Side-chain replacements in a minibinder against a Micromonospora TIR domain-containing protein

The target was a TIR domain-containing protein from Micromonospora, possibly just one domain of it. Its site combined loops, a stretch of strand and a helix end, mixing hydrophobic and charged side chains.

Target sequence: MNAFVSYSRRDNPLGRLAEIEALLSRIDTIYIDDLHHPLDVDRHVAVIAALDAADAFIAVASPHYPQTPWTRYEVKEAARRGLPLLLLTETDAIRSARYDELLPSCDRDSLTPQATIATA

Starting minibinder, 73 residues: MTEAERRRAEKILRGFLKAIKFVVENLGGLARAFARQFLKDNEDFFRANPEAKEEFKRVFREAYDRYLEEQKQ

Predicted complex (target, then binder):
Amino acid sequence: MNAFVSYSRRDNPLGRLAEIEALLSRIDTIYIDDLHHPLDVDRHVAVIAALDAADAFIAVASPHYPQTPWTRYEVKEAARRGLPLLLLTETDAIRSARYDELLPSCDRDSLTPQATIATA
Amino acid sequence: MTEAERRRAEKILRGFLKAIKFVVENLGGLARAFARQFLKDNEDFFRANPEAKEEFKRVFREAYDRYLEEQKQ
């Protein structure tokens, strides 16, 4: 399984990212941009390539996660690809996550009234 | 359902199956609770693709039965 790891840089310094990498070491391949970013590749290009290769999306729960433009972009692109959305909690557990949980601004009446239209 | 819609659903299901296998292999006894929540969190997809729901359940059960067998000593 290849996993894309999405996180707020504000909440996750390099030391914490190294801990997260170790916590997820049972996953065959993980992408943590600040640890794994290819040299001389534009960040946006590298992130899109990593999302295209991913089998799963893991959001790192932290206070500023839903607030940054970059994490919001990543969540939208993962959902658009239909990736399973997972959450690494602040207690280092893995669980299922909803799209609107990762993007709280979508908990308003912006969702369609009927769940079958979620494909629109 | 169009052929393009079927191909997309199959791609999404493939990712879901990889995720649930990983969860069973690494969360063990907690995998059942995870799978229940995952079905709920993706209920729109599974309602639109009932055959995918049946395959997800079969794959979960196969992996979980292996986990239980490995716990016997």

Every structure and binding outcome described here came from computational prediction, not from measurement.

In the starting model, binder helix 1 ran from target Arg80 and Gly82, past Pro84 and Asp55, to Met1, Arg26 and Ile27. Helix 2 covered target Pro84, Leu86, Arg95, Ser96 and Arg98. Each variant was made from, and compared with, the best binder up to that point, called the parent.

1. Swapped into the parent, p.Asn26Glu was predicted to impair binding severely. Binder Asn26, in helix 1, had rested against target Arg26. Glutamate might seem a natural partner for arginine, but the variant could not be placed reliably on the target, leaving no contacts to explain the loss.

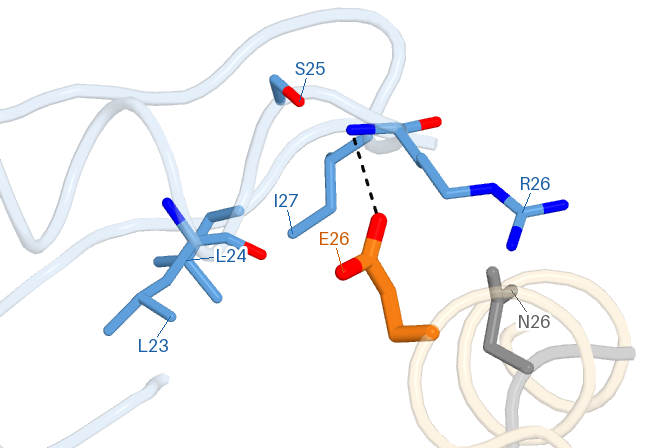
The p.Asn26Glu replacement near target Arg26 and Ile27, with the old side chain in gray, the new one in orange and target residues in blue. Only one of the repeated predictions is pictured each time, with dashes for its possible hydrogen bonds; the text goes by what most predictions agree on, which may be fewer bonds.

2. When p.Phe16Ser was applied, modelled binding weakened sharply. Binder Phe16, in helix 1, had lain against target Pro84. Serine hardly reached that proline, and binder Ala19 lost its contact with it too. Aromatic rings pair well with proline, and a small polar side chain probably left this patch poorly covered.

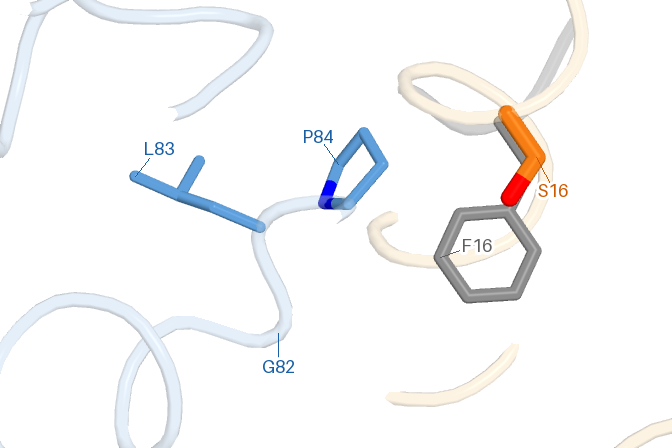
The p.Phe16Ser replacement beside target Gly82, Leu83 and Pro84.

3. With p.Phe16His in place, the target was predicted to be engaged far worse than by the parent. No dependable binding arrangement emerged. Histidine retains a ring but is smaller and more polar than phenylalanine, suggesting that a ring alone was not enough against target Pro84.

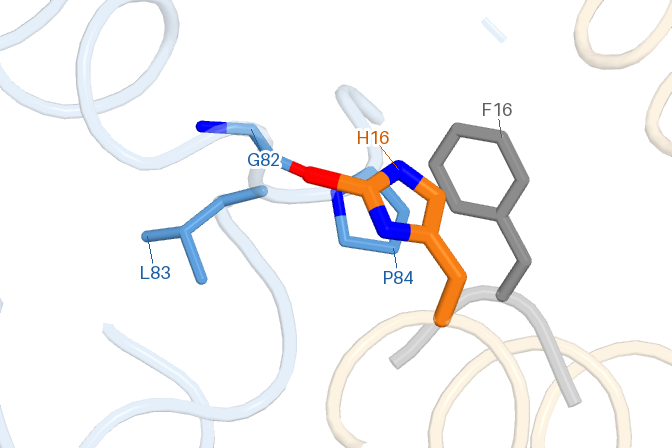
The p.Phe16His replacement beside target Gly82, Leu83 and Pro84.

4. Introducing p.Ile12Val + p.Phe38Leu + p.Asp41Glu greatly impaired predicted binding. In the parent, binder Ile12 touched target Gly82, binder Phe38 spanned target Pro84 and Ser96, and binder Asp41 hydrogen-bonded to target Ser96 while touching Arg98. The variant's placement was uncertain. Shrinking two hydrophobic side chains may have loosened the fit, but no single replacement could be blamed.

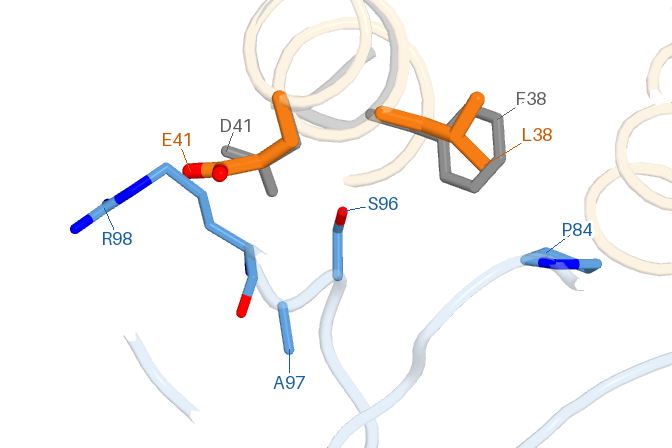
The p.Asp41Glu and p.Phe38Leu replacements, laid onto the parent's pose, near target Pro84, Ser96 and Arg98.

5. When p.Gly15Ser + p.Asp41Asn + p.Ala63Leu was applied, computed binding strengthened, and this variant became the parent. The binder shifted on the target. Its Ser15, in helix 1, now sat against target Asp55 and Pro84, which glycine had only grazed. Binder Asn41 still touched target Arg98 but lacked the hydrogen bond to Ser96 in this model. Binder position 63, in helix 3, made no lasting target contact before or after. Serine may have filled a gap and steadied its helix, although its contribution was not isolated.

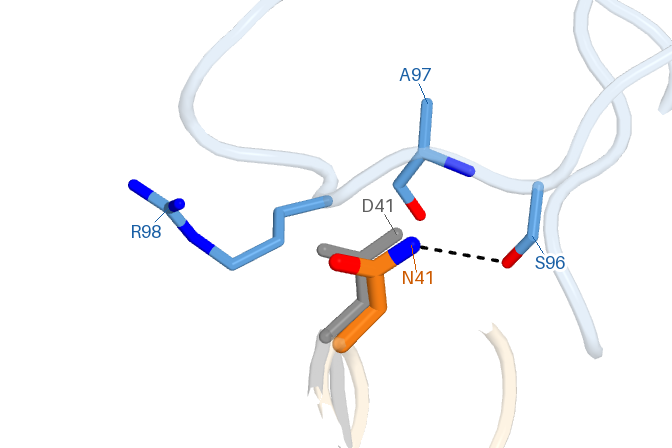
The p.Asp41Asn replacement beside target Ser96, Ala97 and Arg98.

6. With p.Ala19Gly in place, predicted engagement fell far below the parent's. The methyl group of binder Ala19 had met target Pro84, and without it the complex could not be modelled with confidence. Glycine plausibly cost both close packing and stability in helix 1.

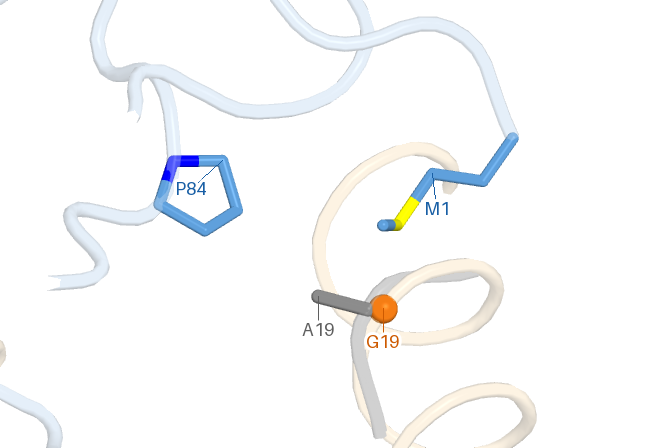
The p.Ala19Gly replacement, laid onto the parent's pose, near target Met1 and Pro84.

7. Swapped into the parent, p.Gln37Glu boosted predicted binding and was carried forward. This helix 2 position touched target Ser96 before and after, while binder Phe22 gained contact with target Ile94. A negative charge may have suited the surroundings of target Arg95, though no salt bridge appeared.

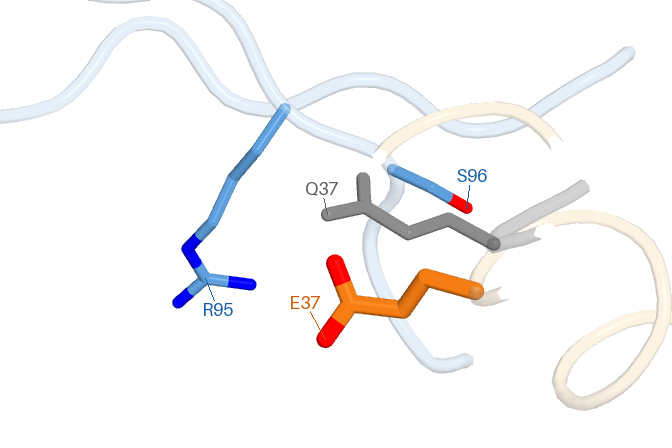
The p.Gln37Glu replacement beside target Arg95 and Ser96.

8. When p.Arg32Pro was applied, binding was predicted to strengthen, and the replacement was kept. Neither side chain at this helix 2 position had a persistent target contact, although binder Lys18 newly reached target Met1. Proline might have constrained the local backbone helpfully, but the contacts offered no direct explanation.

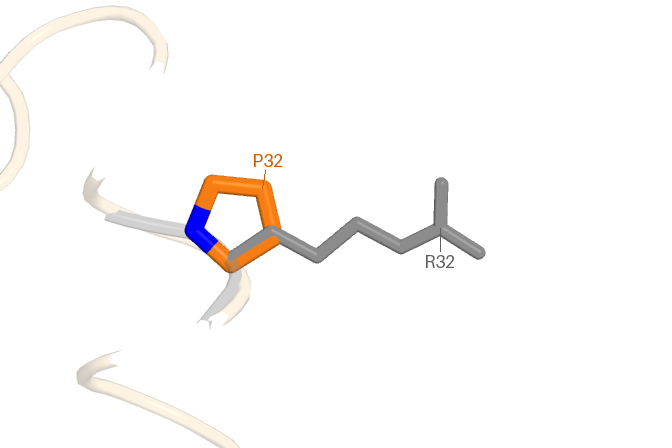
The p.Arg32Pro replacement, with no target residue close enough to be drawn.

9. With p.Phe34Leu in place, the modelled target was engaged worse than by the parent. Binder Phe34, in helix 2, had covered target Leu86, Arg95 and Ser96, whereas leucine met Ile94 and Arg95. Binder Phe38 traded target Pro84 for Leu86, and binder Asp44 picked up target Thr116. The rearranged packing apparently did not make up for the broad aromatic face.

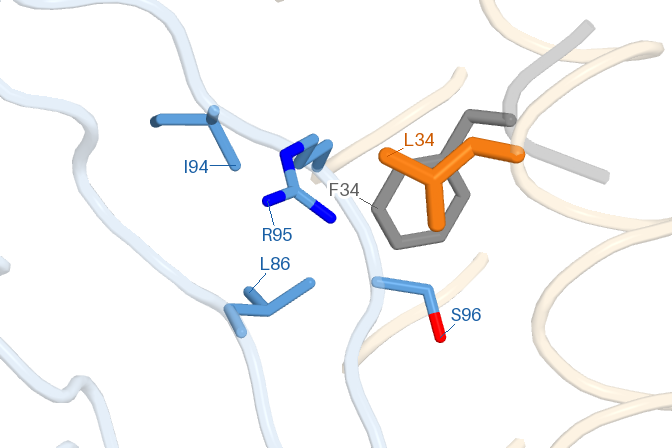
The p.Phe34Leu replacement among target Leu86, Ile94, Arg95 and Ser96.

10. Introducing p.Asn41Tyr impaired predicted binding. In the current parent, binder Asn41 did hydrogen-bond to target Ser96, besides touching Arg98. Tyrosine spread over target Ser96, Ala97 and Arg98 but lost that bond, suggesting that a compact polar group suited this spot better than extra bulk.

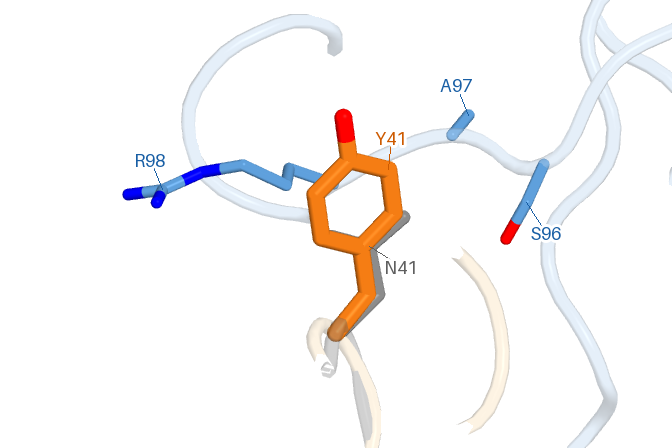
The p.Asn41Tyr replacement beside target Ser96, Ala97 and Arg98.

11. When p.Lys18Tyr was applied, computed binding weakened. Binder Lys18, in helix 1, had lain against target Met1 and Asp55, forming a salt bridge with the aspartate. Tyrosine kept both neighbours but could not supply the positive charge, the likely reason for the decline.

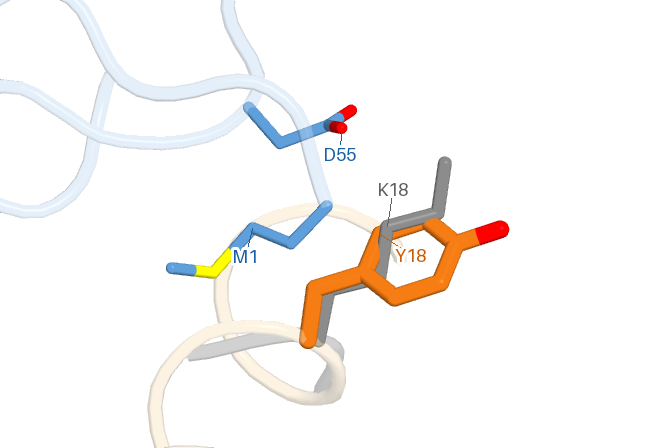
The p.Lys18Tyr replacement beside target Met1 and Asp55.

12. With p.Asn26Glu + p.Leu27Tyr + p.Phe34Ala in place, predicted engagement was far worse than the parent's. Binder Glu26 formed a salt bridge with target Arg26, and binder Tyr27 settled against target Ile94, which leucine had scarcely reached. Binder Ala34, however, lost target Leu86 and Arg95 and merely brushed Ser96. Losing the ring may have outweighed the gains, but p.Asn26Glu had also fared badly alone.

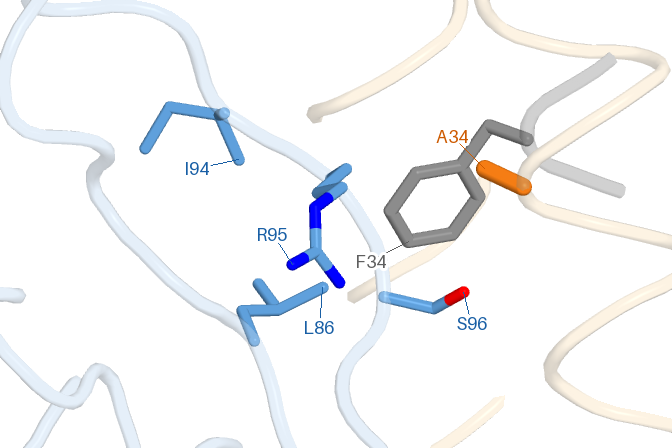
The p.Phe34Ala replacement among target Leu86, Ile94, Arg95 and Ser96.

13. Swapped into the parent, p.Phe34Asn was expected to impair binding heavily. No trustworthy placement was found. Small, polar asparagine cost more than leucine had, consistent with a need for a large hydrophobic group over target Leu86 and the neighbouring strand.

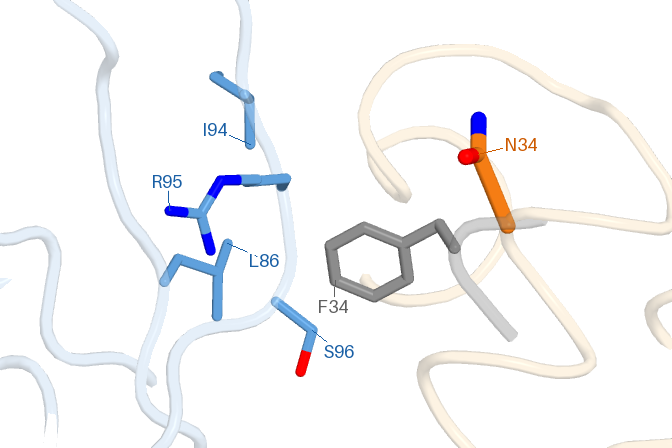
The p.Phe34Asn replacement, laid onto the parent's pose, near target Leu86, Ile94, Arg95 and Ser96.

14. When p.Phe16Leu + p.Glu25Ser + p.Phe38Tyr was applied, predicted binding weakened greatly. Both binder phenylalanines had contacted target Pro84, while binder Glu25 had only skimmed target Arg26. The variant had no reliable bound arrangement. Disturbed packing around the proline was a plausible cause, but the effects could not be separated.

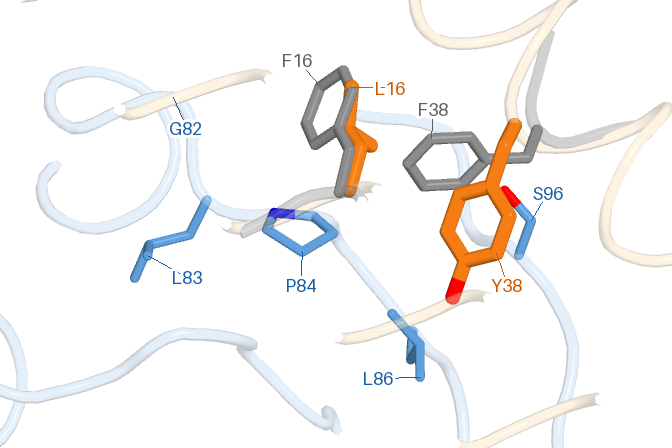
The p.Phe38Tyr and p.Phe16Leu replacements, laid onto the parent's pose, near target Pro84, Leu86 and Ser96.

15. With p.Glu25Leu in place, the target was predicted to be engaged much less well. Both side chains at this helix 1 position made only glancing contact with target Arg26, yet the binder shifted. A longer-range charge attraction may have been lost, but the contacts did not explain so large an effect.

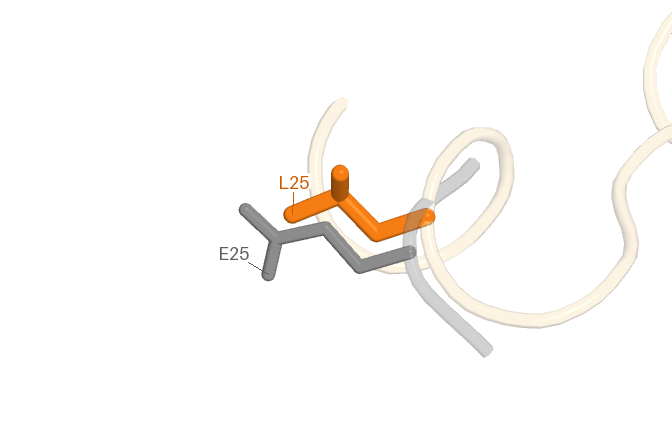
The p.Glu25Leu replacement, with no target residue near enough to be drawn.

16. Introducing p.Arg8Glu + p.Lys18His + p.Phe38Ser severely impaired modelled binding. Binder Arg8 had hydrogen-bonded to the backbone of target Arg80, binder Lys18 had paired with target Asp55, and binder Phe38 had covered target Pro84 and Ser96. With all of these changed at once and no credible pose to inspect, the loss could not be apportioned.

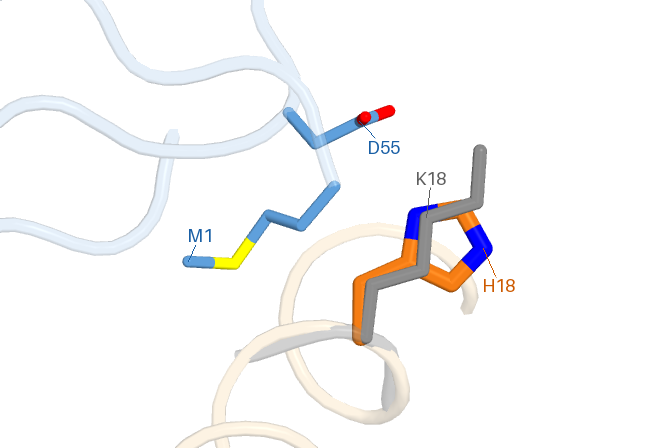
The p.Lys18His replacement, laid onto the parent's pose, near target Met1 and Asp55.

17. When p.Arg8Trp + p.Ile12Thr + p.Leu27Ile was applied, binding was expected to weaken. Binder Trp8 kept the hydrogen bond to the target Arg80 backbone and added packing against Arg81 and Gly82. Binder Thr12 still met target Gly82, and binder Phe22 gained contact with target Arg26, while binder Ile27 lost leucine's faint touch on target Ile94. Threonine's polarity and lower helix propensity may have offset the added contacts, though this was not tested alone.

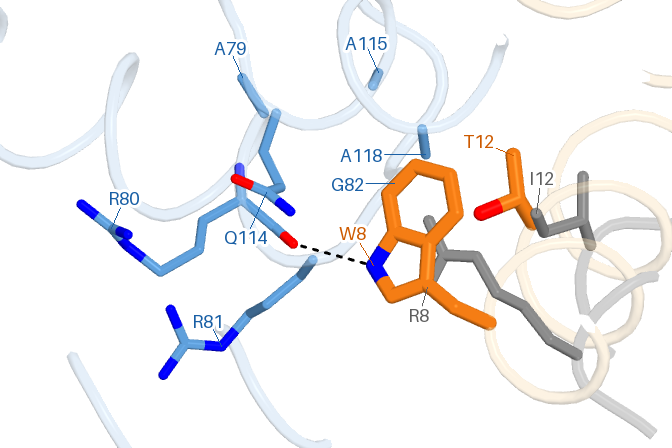
The p.Arg8Trp and p.Ile12Thr replacements near target Arg80, Arg81 and Gly82.

18. With p.Ala19Phe + p.Glu37Lys + p.Phe38Leu in place, computed engagement was far poorer than the parent's. Binder Phe19 reached target Leu86 as well as Pro84, but binder Leu38 hardly met target Pro84 or Ser96. Binder Ser15 lost target Pro84, and binder Phe22 lost target Ile94. Binder Lys37 still touched target Ser96, with its charge reversed. Crowding, lost aromatic packing and repulsion from target arginines could each have contributed.

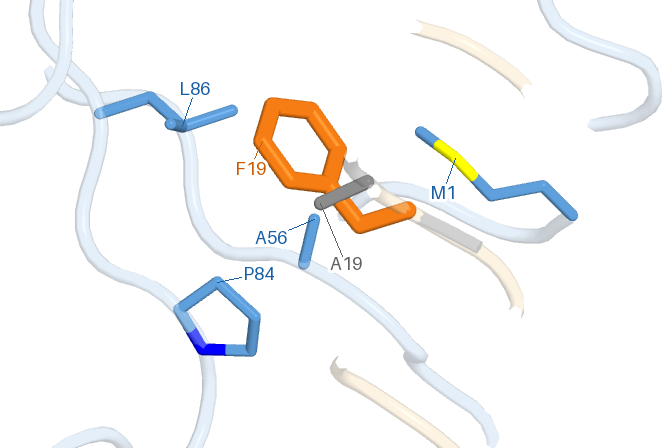
The p.Ala19Phe replacement among target Met1, Ala56, Pro84 and Leu86.

The best design overall was variant 8, carrying p.Gly15Ser + p.Arg32Pro + p.Gln37Glu + p.Asp41Asn + p.Ala63Leu. It was predicted to bind far better than the starting design, with a confidently modelled interface.

Final sequence: MTEAERRRAEKILRSFLKAIKFVVENLGGLAPAFAREFLKNNEDFFRANPEAKEEFKRVFRELYDRYLEEQKQ

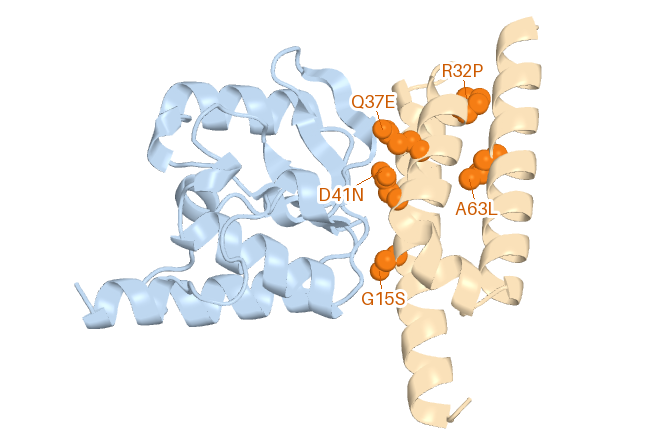
The whole final complex, with the target in pale blue, the binder in pale orange and side chains that differ from the start as orange spheres.

Overall, the predictions favored close packing around target Pro84, supplied by binder Phe16 and Phe38 together with the small Ser15 and Ala19. The case for Phe38 rested on its contacts and on combined replacements. Phenylalanine was also preferred at binder position 34, over target Leu86, Arg95 and Ser96. Binder Ile12 and Phe22 extended the packing, the former to target Gly82 and the latter to target Met1, Ile27 and Ile94.

Around that core, the models favored binder Lys18 opposite target Asp55, binder Asn26 against target Arg26, and the binder's acidic Glu37 and compact Asn41 beside target Ser96. Binder Arg8 supplied a hydrogen bond to the target backbone, and binder Glu25 and Pro32 were preferred despite little or no direct contact. The predictions argued against smaller or more polar substitutes for binder Phe16 and Phe34, glycine at position 19, tyrosine at 18 or 41, leucine at 25 and glutamate at 26. Additional contacts were no assurance of better predicted binding when existing packing or polar interactions were given up.